Researcher: The target is a VOC domain-containing protein, and the binder is a nanobody.

Target sequence: MISHVFTGIQDFEKSFSFYSPLMTELGLVLKFKDAGKPWAGWMSADQPRPLFVIGKPYNGEAAQHGNGQMVALLAASRATVQRAYDAALAHGGTCEGPPGLRPQYHPNYYGAYFRDPDGNKLCVCCHHEEADAG

Starting nanobody: QVQLVESGGGVVQPGRSLRLSCAASGFTFKDSYMGWYRQAPGKQRELVASIFSDGDTTNYADSVKGRFTISRDNSKNTMYLQMNSLKPEDTAVYYCATELFEYFADKTYWGQGTQVTVSS

What is the site like?

Modeller: Target strands supply hydrophobic F6, F32, W39 and V53, plus accessible backbone at K31 and K33. Its loops add R49, P57 and Y58. Numbering is sequential along each chain, not by an antibody scheme. All structures and outcomes here are computed, not measured.

Researcher: Could the first round's replacements, S32Y and D106E, cost the binder some grip?

Modeller: No, the predicted grip tightens, and this becomes the baseline, our best design so far. In CDR1, serine only grazed target K31, whereas tyrosine rests against target F32. In CDR3, glutamate keeps the salt bridges to target K31 and R49 and, being longer, reaches L51. Either replacement could be responsible.

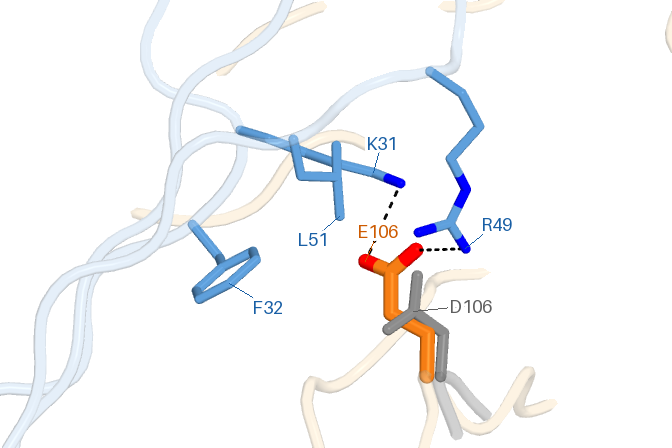
D106E, with the old side chain gray, the new one orange, and target K31, F32, R49 and L51 blue. These views use one predicted model apiece and draw its polar contacts as dashes; the text follows the consensus of the predictions, so the two can differ.

Researcher: Is binding diminished with Y33D and E102I?

Modeller: Yes, sharply, in the prediction. Binder Y33 lay against target K31 and paired with its backbone, while E102 only brushed target W39. Losing the tyrosine ring may matter more, but the variant cannot be placed reliably.

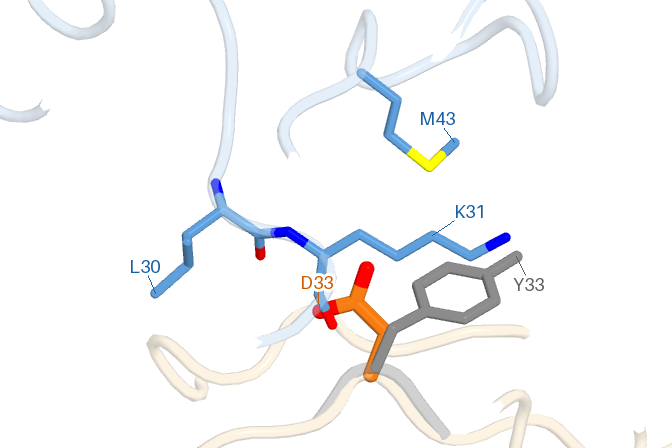
Y33D laid onto the earlier pose, beside target L30, K31 and M43.

Researcher: If the baseline acquires D31N and F101W, which way would binding move?

Modeller: Probably nowhere; the prediction stays flat, so neither is kept. Asparagine adds a hydrogen bond to target K33's backbone, and tryptophan extends phenylalanine's packing to target H4. Binder E99 stops packing against target K31, possibly offsetting those gains.

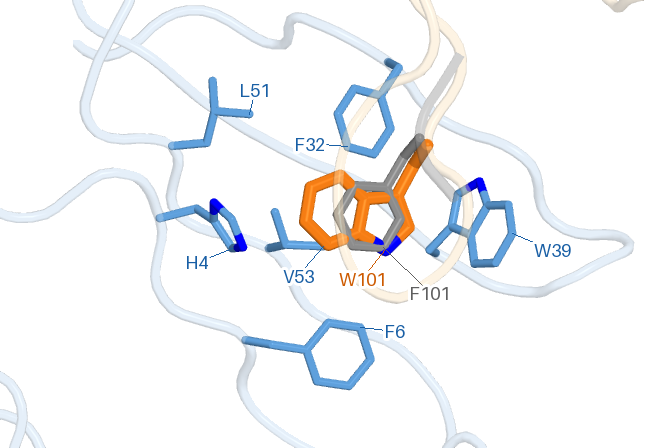
F101W among target H4, F6, F32 and W39.

Researcher: Could Y32A loosen the grip?

Modeller: Yes, the modelled grip loosens. Alanine gives up the contact with target F32 and merely skims K31, suggesting that the ring's reach matters.

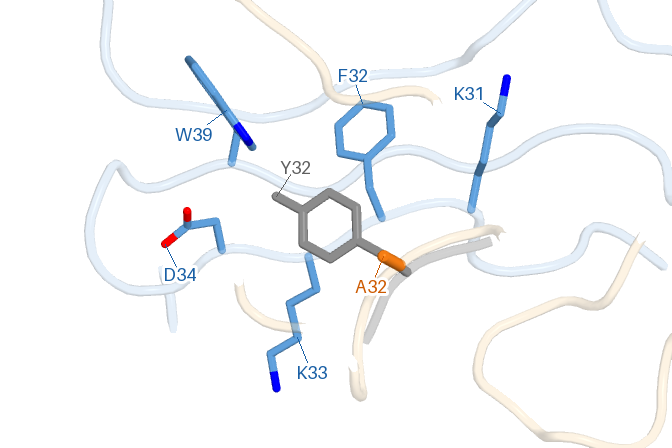
Y32A near target K31, F32 and D34.

Researcher: Is binding diminished when Y32A comes with Y103F?

Modeller: Yes, predicted binding falls steeply. Alanine again misses target F32. Binder Y103 touched target F6, W39, P57 and Y58 and hydrogen-bonded to K56's backbone; phenylalanine hardly reaches W39. The drop exceeds that of Y32A alone, so the hydroxyl may anchor CDR3.

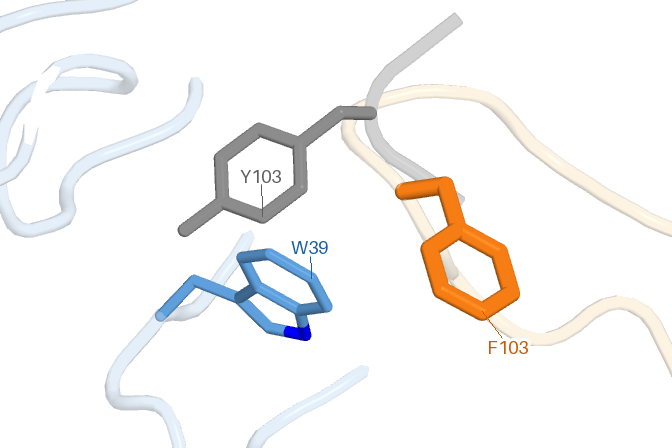
Y103F near target W39, with the old binder laid onto the new pose.

Researcher: Where would S53L with F101W take binding?

Modeller: Upward, by prediction, and both join the baseline. In CDR2, serine scarcely met target L30, while leucine nestles against L30, K31 and F32. Tryptophan adds target H4 and L51 to phenylalanine's contacts, and binder Y32 gains a hydrogen bond to target D34. The earlier flat result involving F101W points toward leucine, though neither is tested alone.

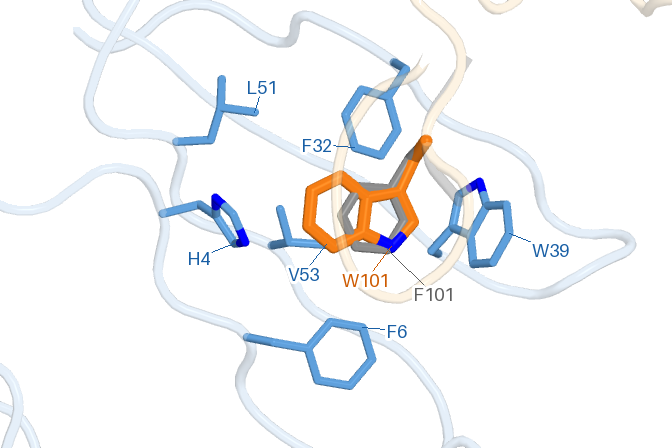
F101W beside target H4, F6, W39 and L51.

Researcher: Could D31N by itself cost some grip?

Modeller: No, the computed grip tightens, and N31 is carried forward. Aspartate sat near target D34, another negative charge. Asparagine keeps the backbone pairing with target K33 and adds a hydrogen bond to that backbone. The new bond and reduced repulsion plausibly both help.

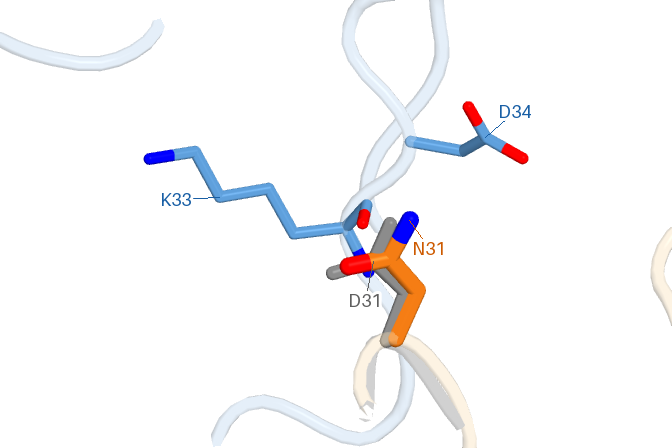
D31N beside target K33 and D34.

Researcher: Is binding diminished with N59Y and E106D?

Modeller: No, it is predicted to be about the same, and the baseline stands. Tyrosine trades a hydrogen bond to target A45's backbone for packing against D46. Aspartate retains the salt bridges but loses target L51. Binder Y103 also loses its bond to target K56, so that bond may be dispensable while the ring stays seated.

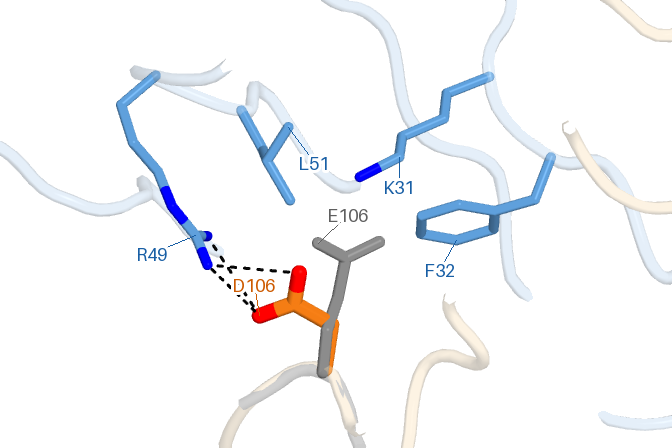
E106D near target K31, R49 and L51.

Researcher: Suppose the baseline takes W101V and Y103R. Which way does binding go?

Modeller: Far down, in the prediction. Valine keeps target F32 and W39 but loses H4, F6 and V53. Arginine just grazes target Y58, where tyrosine was well embedded. Both seem poor substitutes for rings on this hydrophobic surface.

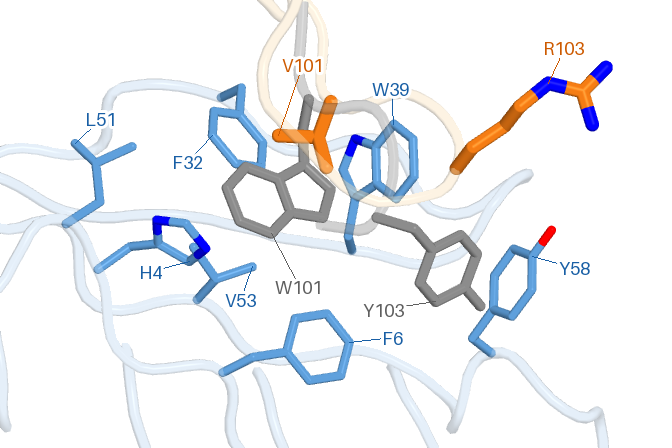
W101V and Y103R among target F6, F32, W39 and Y58.

Researcher: Could W101P weaken the hold?

Modeller: Yes, the expected hold weakens. Proline likewise reaches only target F32 and W39, and binder F104 loses its backbone hydrogen bond to target H4. Proline probably covers too little and may constrain the loop.

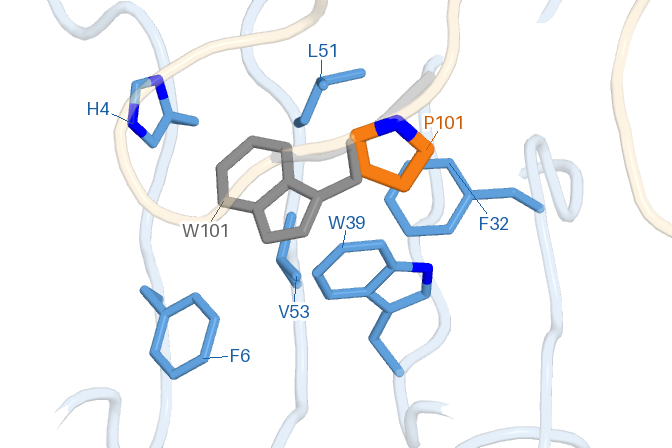
W101P among target H4, F6, F32 and W39.

Researcher: Is binding diminished in the E106Q variant?

Modeller: Yes, predicted binding declines. Glutamine still touches target L51, but a hydrogen bond to K31 replaces the salt bridges to K31 and R49. With size almost unchanged, the missing charge is the likely cause.

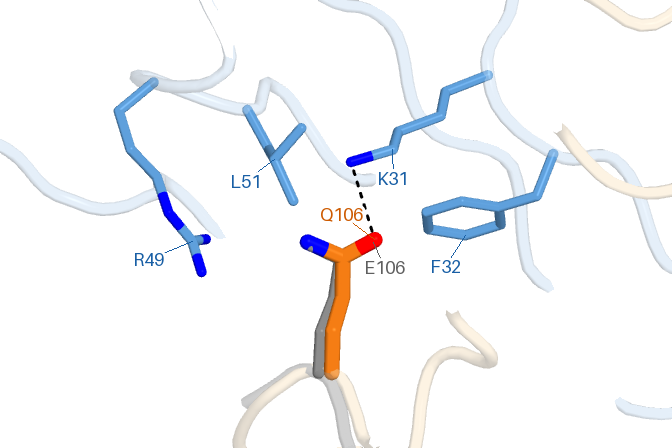
E106Q beside target K31, R49 and L51.

Researcher: With N31T and T57F, where would binding head?

Modeller: Steeply downward, as modelled. Threonine preserves asparagine's contacts with target K33. Phenylalanine keeps target V29 and adds A45, while binder L53 slips off target F32. These modest shifts don't explain so large a loss.

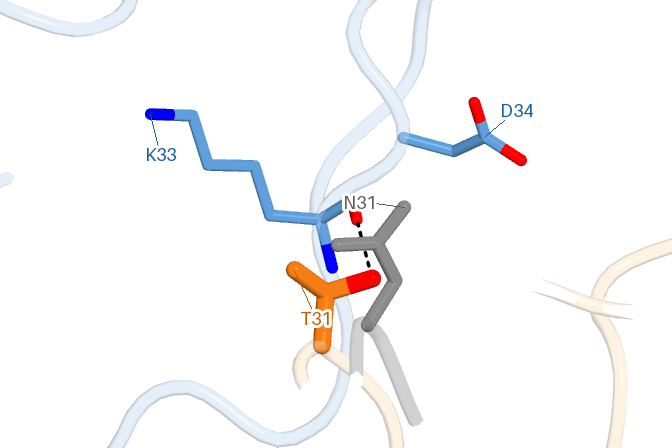
N31T beside target K33 and D34.

Researcher: Could N31L with Y103I cost some grip?

Modeller: Yes, much of the predicted grip goes. Leucine keeps the backbone pairing with target K33 but loses the extra hydrogen bond and sits against charged D34. Of tyrosine's partners, isoleucine retains only target Y58. Either could account for the damage.

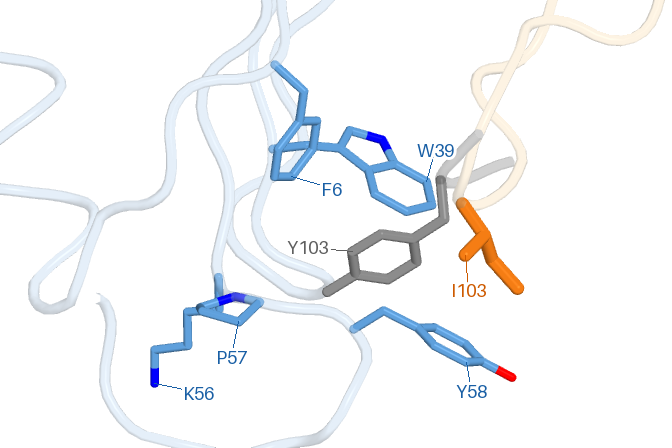
Y103I among target F6, W39, K56, P57 and Y58.

Researcher: Does Y32T diminish binding?

Modeller: Yes, computed binding is weaker. Tyrosine lay against target F32 and hydrogen-bonded to D34 and W39; threonine only brushes target K31. Its hydroxyl apparently sits on too short a side chain to substitute.

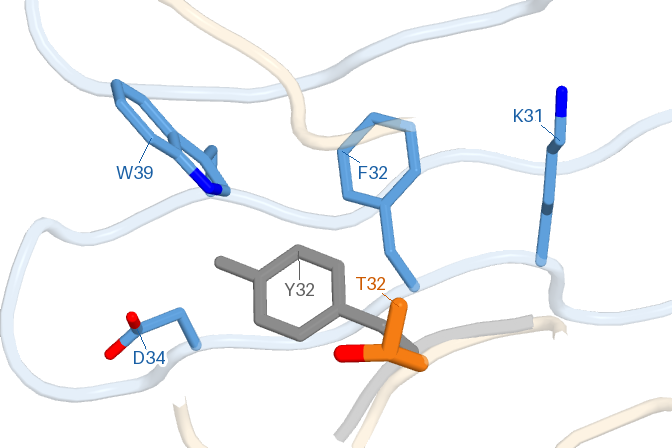
Y32T near target K31, F32, D34 and W39.

Researcher: If the present baseline acquires Y32A, which way would binding move?

Modeller: Downward again, the prediction says. The same tyrosine contacts vanish, and binder N31 loses its backbone pairing with target K33, so the ring may also steady its neighbour.

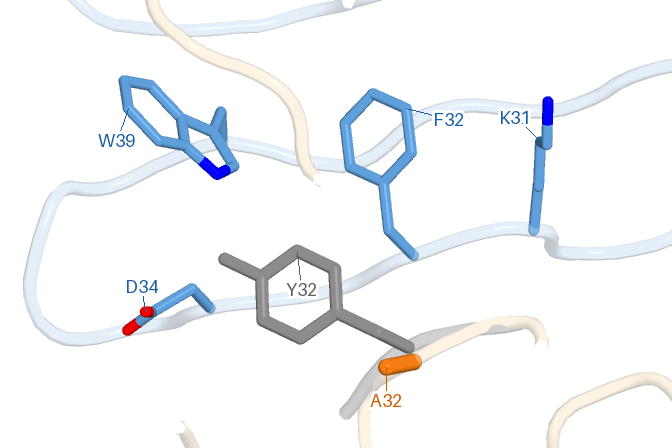
Y32A near target K31, F32, D34 and W39.

Researcher: Could a round with W101M and F104I loosen the grip?

Modeller: Yes, the modelled grip loosens drastically. Tryptophan spanned the target's hydrophobic patch, and binder F104 leaned on target Y58. No trustworthy arrangement emerges for the variant, so blaming the lost rings is an inference.

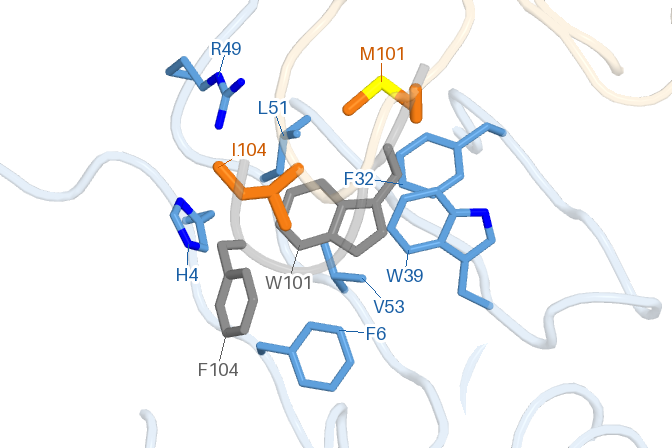
W101M and F104I with target H4, F6, F32 and W39.

Researcher: Is binding diminished with Y32F and W101L?

Modeller: Yes, the predicted loss is large. Phenylalanine lacks the hydroxyl for bonding to target D34 and W39, and leucine offers less surface than tryptophan. Both may contribute, but the variant's placement is too uncertain to read new contacts.

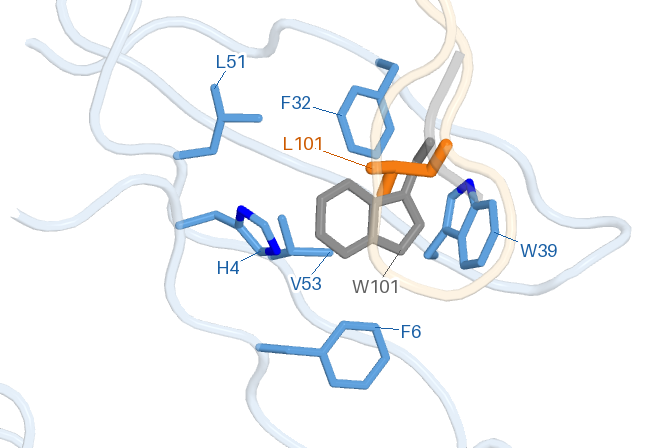
W101L with target H4, F6, F32 and W39.

Researcher: Which design is best overall?

Modeller: The one carrying D31N, S32Y, S53L, F101W and D106E. It is predicted to bind far better than the start, with a confidently modelled interface.

Its sequence: QVQLVESGGGVVQPGRSLRLSCAASGFTFKNYYMGWYRQAPGKQRELVASIFLDGDTTNYADSVKGRFTISRDNSKNTMYLQMNSLKPEDTAVYYCATELWEYFAEKTYWGQGTQVTVSS

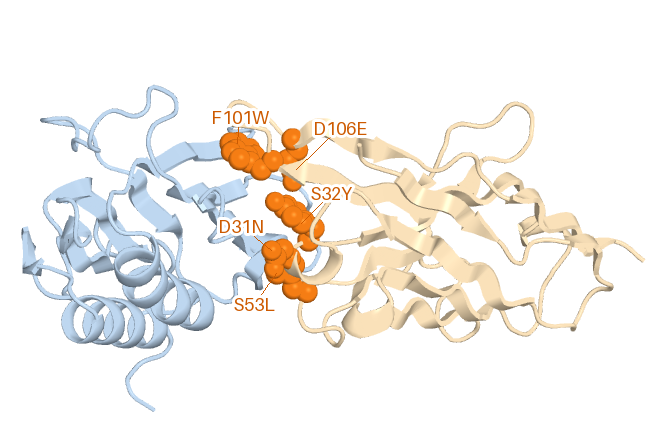
The final complex, with the target pale blue, the binder pale orange and side chains that differ from the start as orange spheres.

Researcher: What does this target want from a binder?

Modeller: The predictions favor large aromatics in CDR3: W101 over target F6, F32, W39 and V53, and Y103 reaching target P57 and Y58. Binder position 106 needs an acid facing target K31 and R49.

In CDR1, they favor N31 and Y33 pairing with the target's backbone, and Y32 reaching target F32, D34 and W39. In CDR2, hydrophobic F52 and L53 cover the target strand from V29 to F32.

They argue against shrinking binder residues 32 or 101, neutralizing 106, or leaving an acid at 31 beside target D34. Every variant replacing binder Y33, Y103 or F104 also fares far worse, though always alongside another replacement, so keeping those rings is the cautious choice.